# Shaping an antibody against SdhE

The target is SdhE, an FAD assembly factor from a Gammaproteobacteria bacterium. The site spans the helical residues E9, K10, W13, R14 and C15, a loop from R16 to M19, and the helical residues L20, E21 and D23.

Target sequence: MSEPTYSVEKLRWRCRRGMLELDVLFQHYLSEHYPADDSADQQRFCDLLDEQDPVLQRWLLQGVEHPDPDFRPLISRIRSAY

The binder is an antibody Fv with this starting sequence: VH: EVQLVESGGGLVQPGGSLRLSCAASGFSLEDQALHWVRQAPGKGLEWVGWIFAEDGDTDYADSVKGRFTISADTSKNTAYLQMNSLRAEDTAVYYCARFDYPDYYWGQGTLVTVSS VL: DIQMTQSPSSLSASVGDRVTITCRASQDNVYPHAWYQQKPGKAPKLLIYSASSLASGVPSRFSGSGSGTDFTLTISSLQPEDFATYYCQQDRPGPWTFGQGTKVEIK

All structures here are computer models, and the binding outcomes are predicted from them, not measured. H: and L: mark the antibody's heavy and light chains, each numbered sequentially, while unprefixed residues belong to the target. Each candidate is built from and compared with the incumbent, the best design so far.

## The heavy chain around K10, W13 and R16

What does H:E54V do in CDR-H2?

Prediction: It scores below the starting design. The glutamate hydrogen-bonds to S7, although it also lies near the like-charged E9. Valine removes that repulsion but cannot make the bond, and the candidate has no reliable modeled pose. Losing the polar side chain may cost more than it saves.

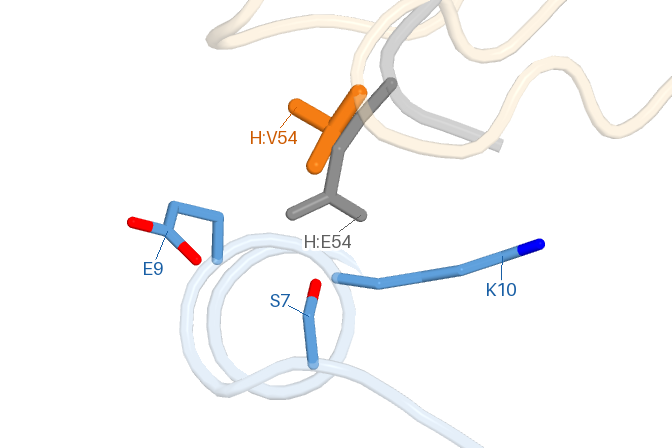
H:E54V beside S7, E9 and K10, with the old side chain gray, the new one orange and target residues blue. Here and below, any dashes link polar atoms that lie close in one sampled model; the text goes by what most predictions agree on, which may be fewer bonds.

How does H:F99D fare in CDR-H3?

Prediction: The candidate scores above the starting design and becomes the incumbent. Phenylalanine only grazes R16, whereas aspartate forms a salt bridge with it, hydrogen-bonds to W13 and packs against that ring. A carboxylate seems well suited to a spot offering both a positive charge and an indole NH.

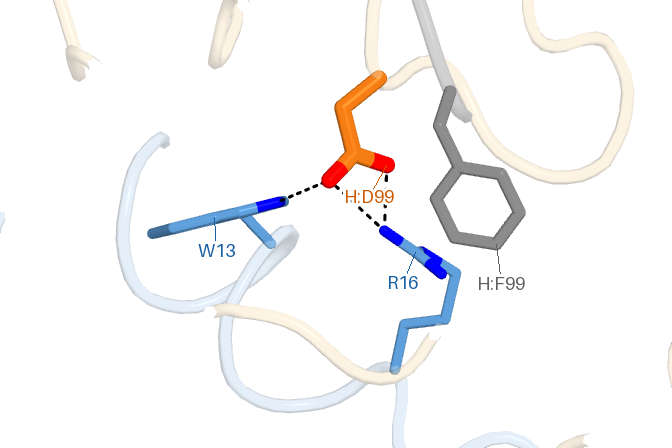
H:F99D with target W13 and R16.

What follows from H:D55Q/H:D99M/H:Y101Q?

Prediction: This combination falls far below the incumbent. H:D55 pairs with K10, H:D99 engages W13 and R16, and H:Y101 packs against R16. The replacements remove both charges and the aromatic ring, and no dependable pose emerges. Lost salt bridges are a plausible cause, but no single mutation can be blamed.

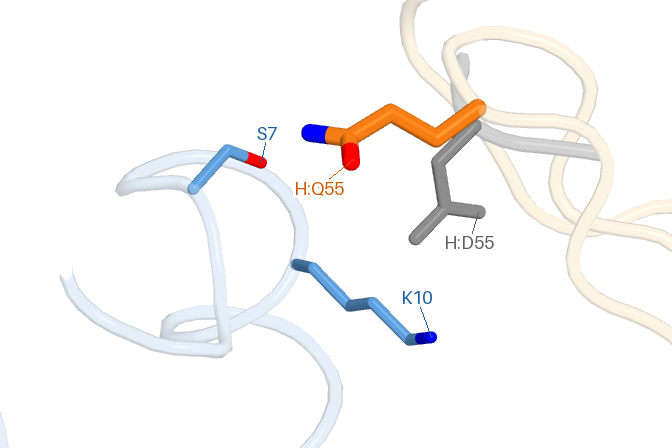
H:D55Q near S7 and K10, with the candidate laid onto the earlier pose.

What happens with H:F52A in CDR-H2?

Prediction: It scores far below the incumbent. The phenylalanine lies against E9, K10 and W13, bridging neighboring turns of the helix. A methyl group could cover little of that surface, which may be why the model cannot place this candidate with confidence.

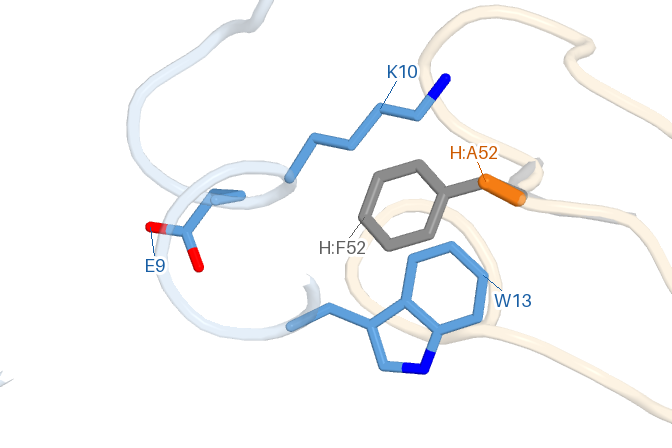
H:F52A with E9, K10 and W13, shown by overlaying the candidate on the earlier pose.

And with H:F52W/L:N29G?

Prediction: The pair scores about level with the incumbent, which stays. Tryptophan covers the same residues as phenylalanine, suggesting that either ring fits. In CDR-L1, glycine brushes G18 and M19, where asparagine had no steady contact. As the pose shifts, H:D55 packs against K10 and L:R92 pairs with D53, while H:E54 loses its bond to S7 and H:D31 moves away from the like-charged E9.

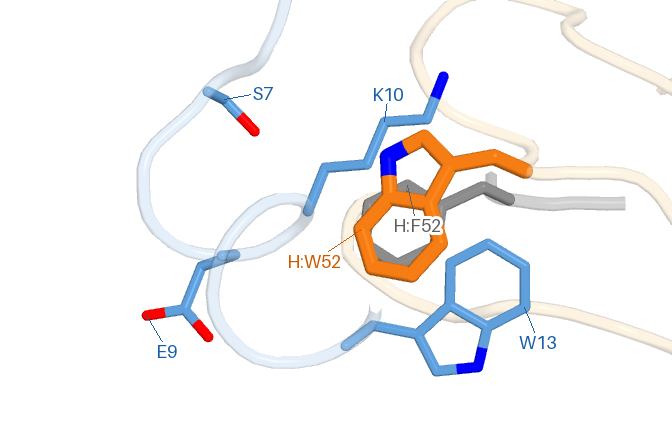
H:F52W among S7, E9, K10 and W13.

What is the effect of H:D99R?

Prediction: The candidate lands far below the incumbent. Aspartate accepts a hydrogen bond from W13 and balances the charge of R16. Arginine would bring a longer, positive side chain toward R16, so repulsion is a likely explanation, though there is no trustworthy pose to inspect.

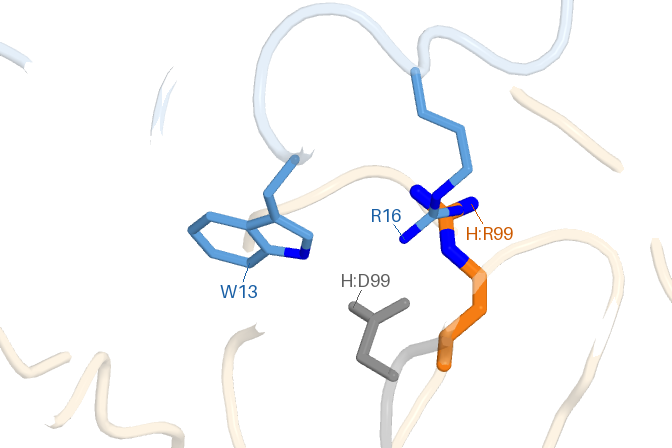
H:D99R near W13 and R16, with the candidate superimposed on the earlier pose.

Where does H:D57Y leave the design?

Prediction: It scores far below the incumbent. H:D57 joins H:D55 in forming salt bridges with K10. Tyrosine gives up that charge and adds bulk, and the candidate's placement becomes uncertain. Either change could be responsible.

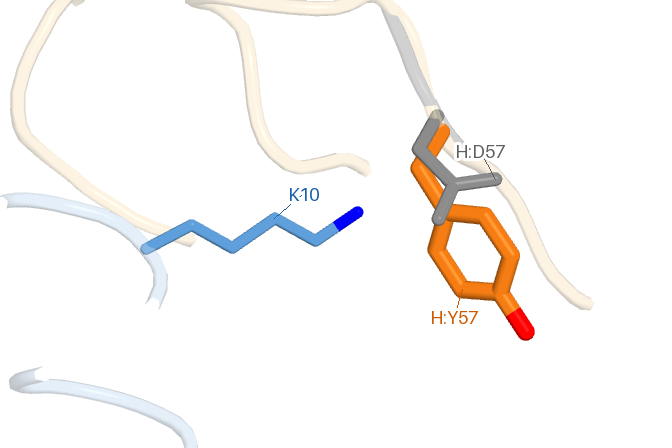
H:D57Y beside K10, with the candidate placed on the earlier pose.

## Both chains along W13 and the target loop

How does H:A33Y/L:P32A compare?

Prediction: It comes in below the incumbent. H:A33 in CDR-H1 sits against W13, and L:P32 in CDR-L1 rests on G18. Tyrosine might crowd W13, while alanine gives up proline's rigidity. With both changed and no convincing pose, the cause remains open.

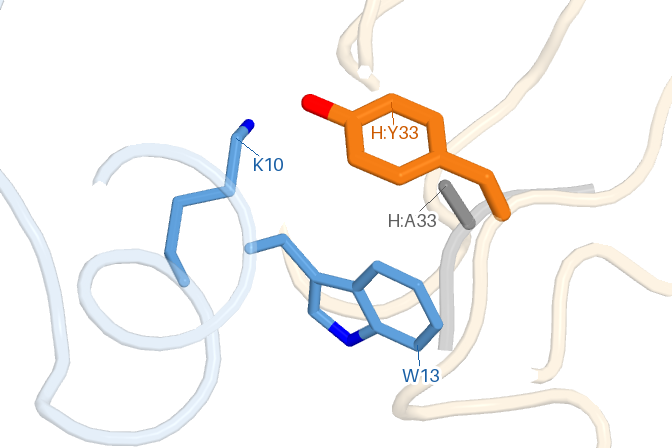
H:A33Y with target K10 and W13.

What comes of H:F52W/L:R92S/L:P93N?

Prediction: The candidate scores above the incumbent and replaces it, carrying all three mutations forward. H:W52 keeps the packing on E9, K10 and W13. In CDR-L3, serine packs against R17, where arginine had no consistent partner. Proline at L:93 only packed against W13 and R16. Asparagine hydrogen-bonds to the backbone of W13, R14 and R16, packs against W13 and R14, and adds a main-chain bond with R16.

The pose shifts, so that L:N29 and L:Q90 bond to the backbone of L20 and G18, respectively, and L:D91 pairs with R16. H:E54 loses its S7 bond and H:D99 its W13 packing. Asparagine's amide and backbone NH, both absent in proline, plausibly suit the exposed backbone at the helix end, but the gain belongs to the set.

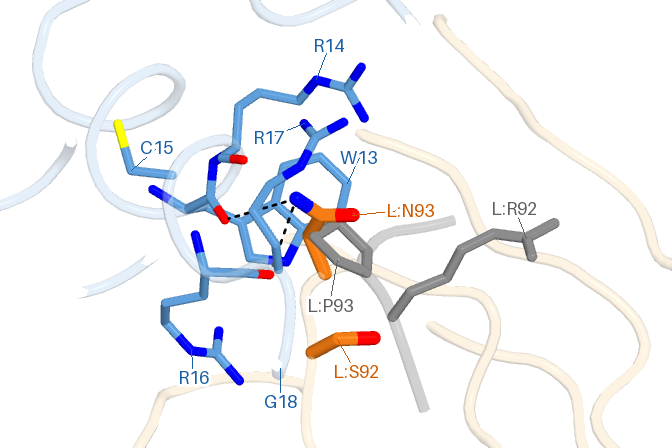
L:P93N and L:R92S along the target stretch from W13 to G18.

What does H:W50R do in CDR-H2?

Prediction: It scores above the incumbent and is kept. Arginine packs against W13, as tryptophan did, but brings a positive charge close to R14, and L:N93 stops packing against R14. These contacts do not explain the improvement.

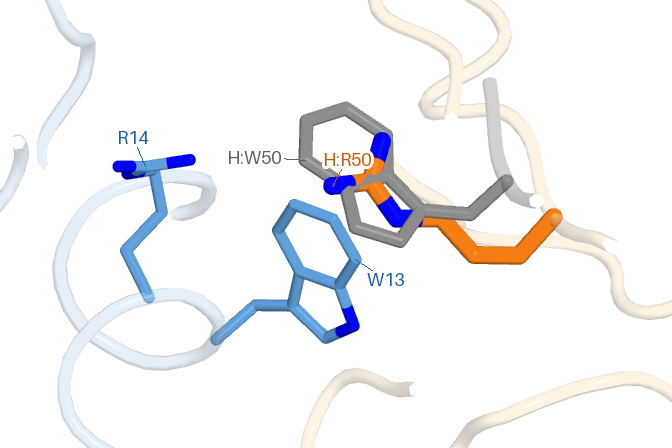
H:W50R next to W13 and R14.

How does L:N29Y fare?

Prediction: It scores roughly even with the incumbent and is not adopted. Tyrosine packs against M19 in place of asparagine's main-chain bond with L20, and L:Y31 loses its backbone bonds with G18 and M19. The new nonpolar contact may just offset those losses.

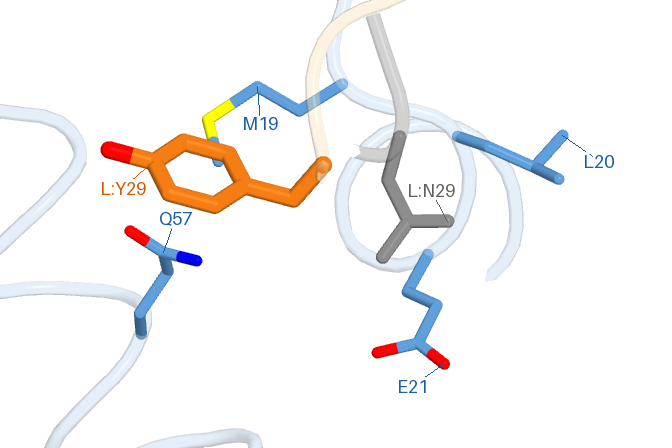
L:N29Y with M19, L20, E21 and Q57.

What about H:D57G?

Prediction: This one drops far below the incumbent. By now the aspartate packs against K10 and forms salt bridges with both K10 and R14, whereas glycine makes no lasting contact. Since tyrosine also fares badly here, the missing carboxylate explains both results more simply than size does.

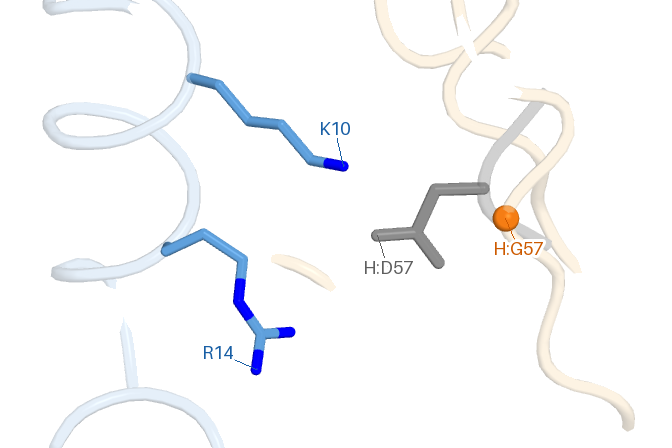
H:D57G beside K10 and R14.

## The light chain from R16 to L20

What results from L:N29G/L:P32V?

Prediction: The pair scores above the incumbent, and both mutations are carried forward. Proline at L:32 only skims G18 and D23. Valine packs against G18 and L20 and makes a main-chain bond with G18, plausibly helped by the backbone NH that proline lacks.

L:G29 lightly touches M19 and gives up the backbone bond with L20, which L:V30 now makes while packing against that leucine. L:Y31 trades its L20 packing and its backbone bonds with G18 and M19 for packing on M19. CDR-L1 appears to fit the target better in this arrangement, although neither mutation is tested alone.

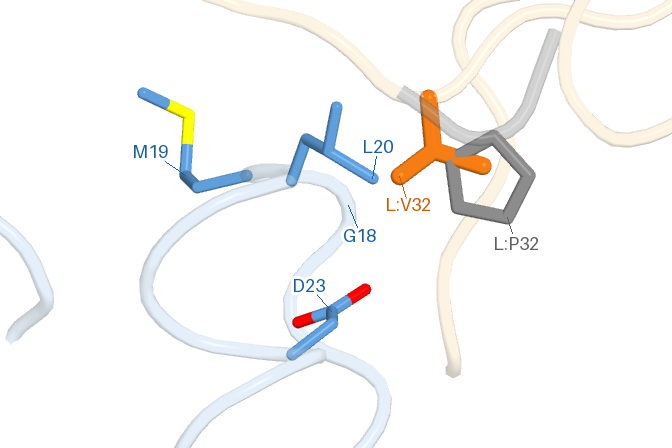
L:P32V with G18, M19, L20 and D23.

How does L:D91R/L:S92Q turn out in CDR-L3?

Prediction: It scores far below the incumbent. Both original residues now make only light contact with the target loop. Arginine bonds to the R16 backbone and glutamine packs against D53, but the pose shifts. H:D100 replaces H:D99 as the salt-bridge partner of R16, H:Y104 loses its hydrogen bond to R16, and L:V30 loses its backbone bond with L20. Extra bulk and positive charge may both disturb the fit.

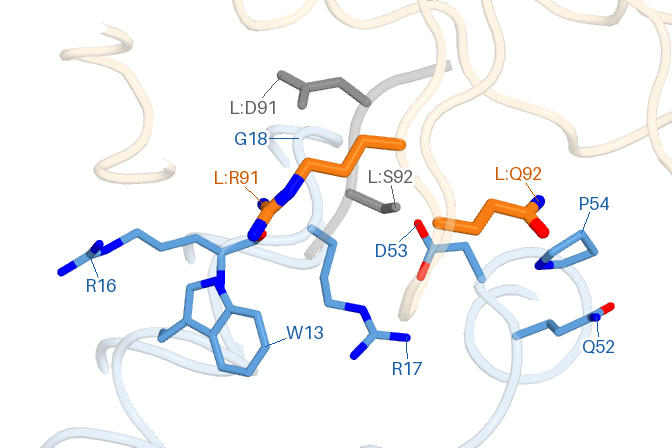
L:D91R and L:S92Q near R16, R17, G18 and D53, with the old binder laid onto the new pose.

What does L:S92N do by itself?

Prediction: It also scores far below the incumbent. Serine brushes R16, R17 and G18, while asparagine brushes R16, R17 and D53. The larger change is in CDR-L1, where L:V30 loses its bond and packing with L20 and L:V32 loses its bond with G18. In exchange, L:G29 bonds to the L20 backbone, L:V30 packs against M19 and L:Y31 against G18. In this pose, even a modestly larger residue at L:92 seems to unsettle the neighboring loop.

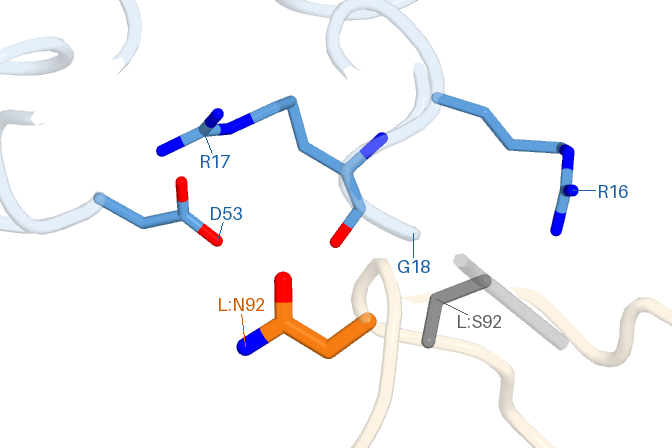
L:S92N with R16, R17, G18 and D53.

## What SdhE wants from a binder

The best design carries H:W50R/H:F52W/H:F99D and L:N29G/L:P32V/L:R92S/L:P93N. It scores far above the starting design in predicted binding, and its modeled interface is confident.

Final sequence: VH: EVQLVESGGGLVQPGGSLRLSCAASGFSLEDQALHWVRQAPGKGLEWVGRIWAEDGDTDYADSVKGRFTISADTSKNTAYLQMNSLRAEDTAVYYCARDDYPDYYWGQGTLVTVSS VL: DIQMTQSPSSLSASVGDRVTITCRASQDGVYVHAWYQQKPGKAPKLLIYSASSLASGVPSRFSGSGSGTDFTLTISSLQPEDFATYYCQQDSNGPWTFGQGTKVEIK

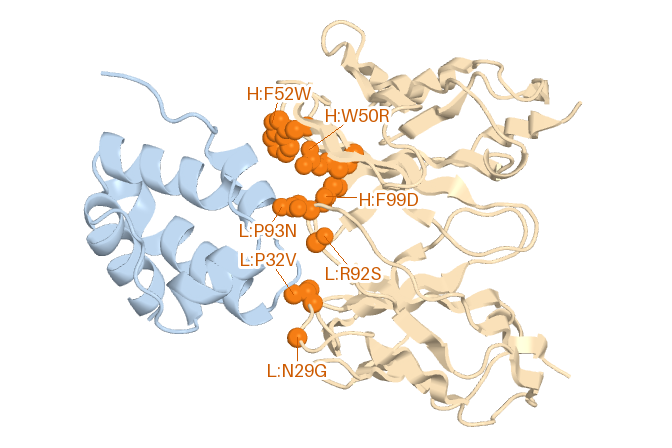
The final complex, with SdhE pale blue, the antibody pale orange and side chains that differ from the start as orange spheres.

The predictions favor carboxylates facing the target's basic residues, with H:D57 at K10 and H:D99 at R16 and W13. H:D55 also pairs with K10, and H:Y101 and H:Y104 flank R16, though their individual contributions are untested. Across E9, K10 and W13, the models favor an aromatic ring at H:52. W13 also rests against the small H:A33 and against H:R50, which is preferred to tryptophan for unclear reasons.

From the helix end through L20, the favored design bonds to the target's backbone through L:N93, L:Q90, L:V30 and L:V32, while the valines and L:Y31 supply nonpolar packing. Serine at L:92 appears to accommodate this arrangement.

The predictions argue against removing the acid at H:57, reversing the charge at H:99, shrinking H:52 to alanine, placing valine at H:54, or substituting asparagine for L:S92 in the final pose.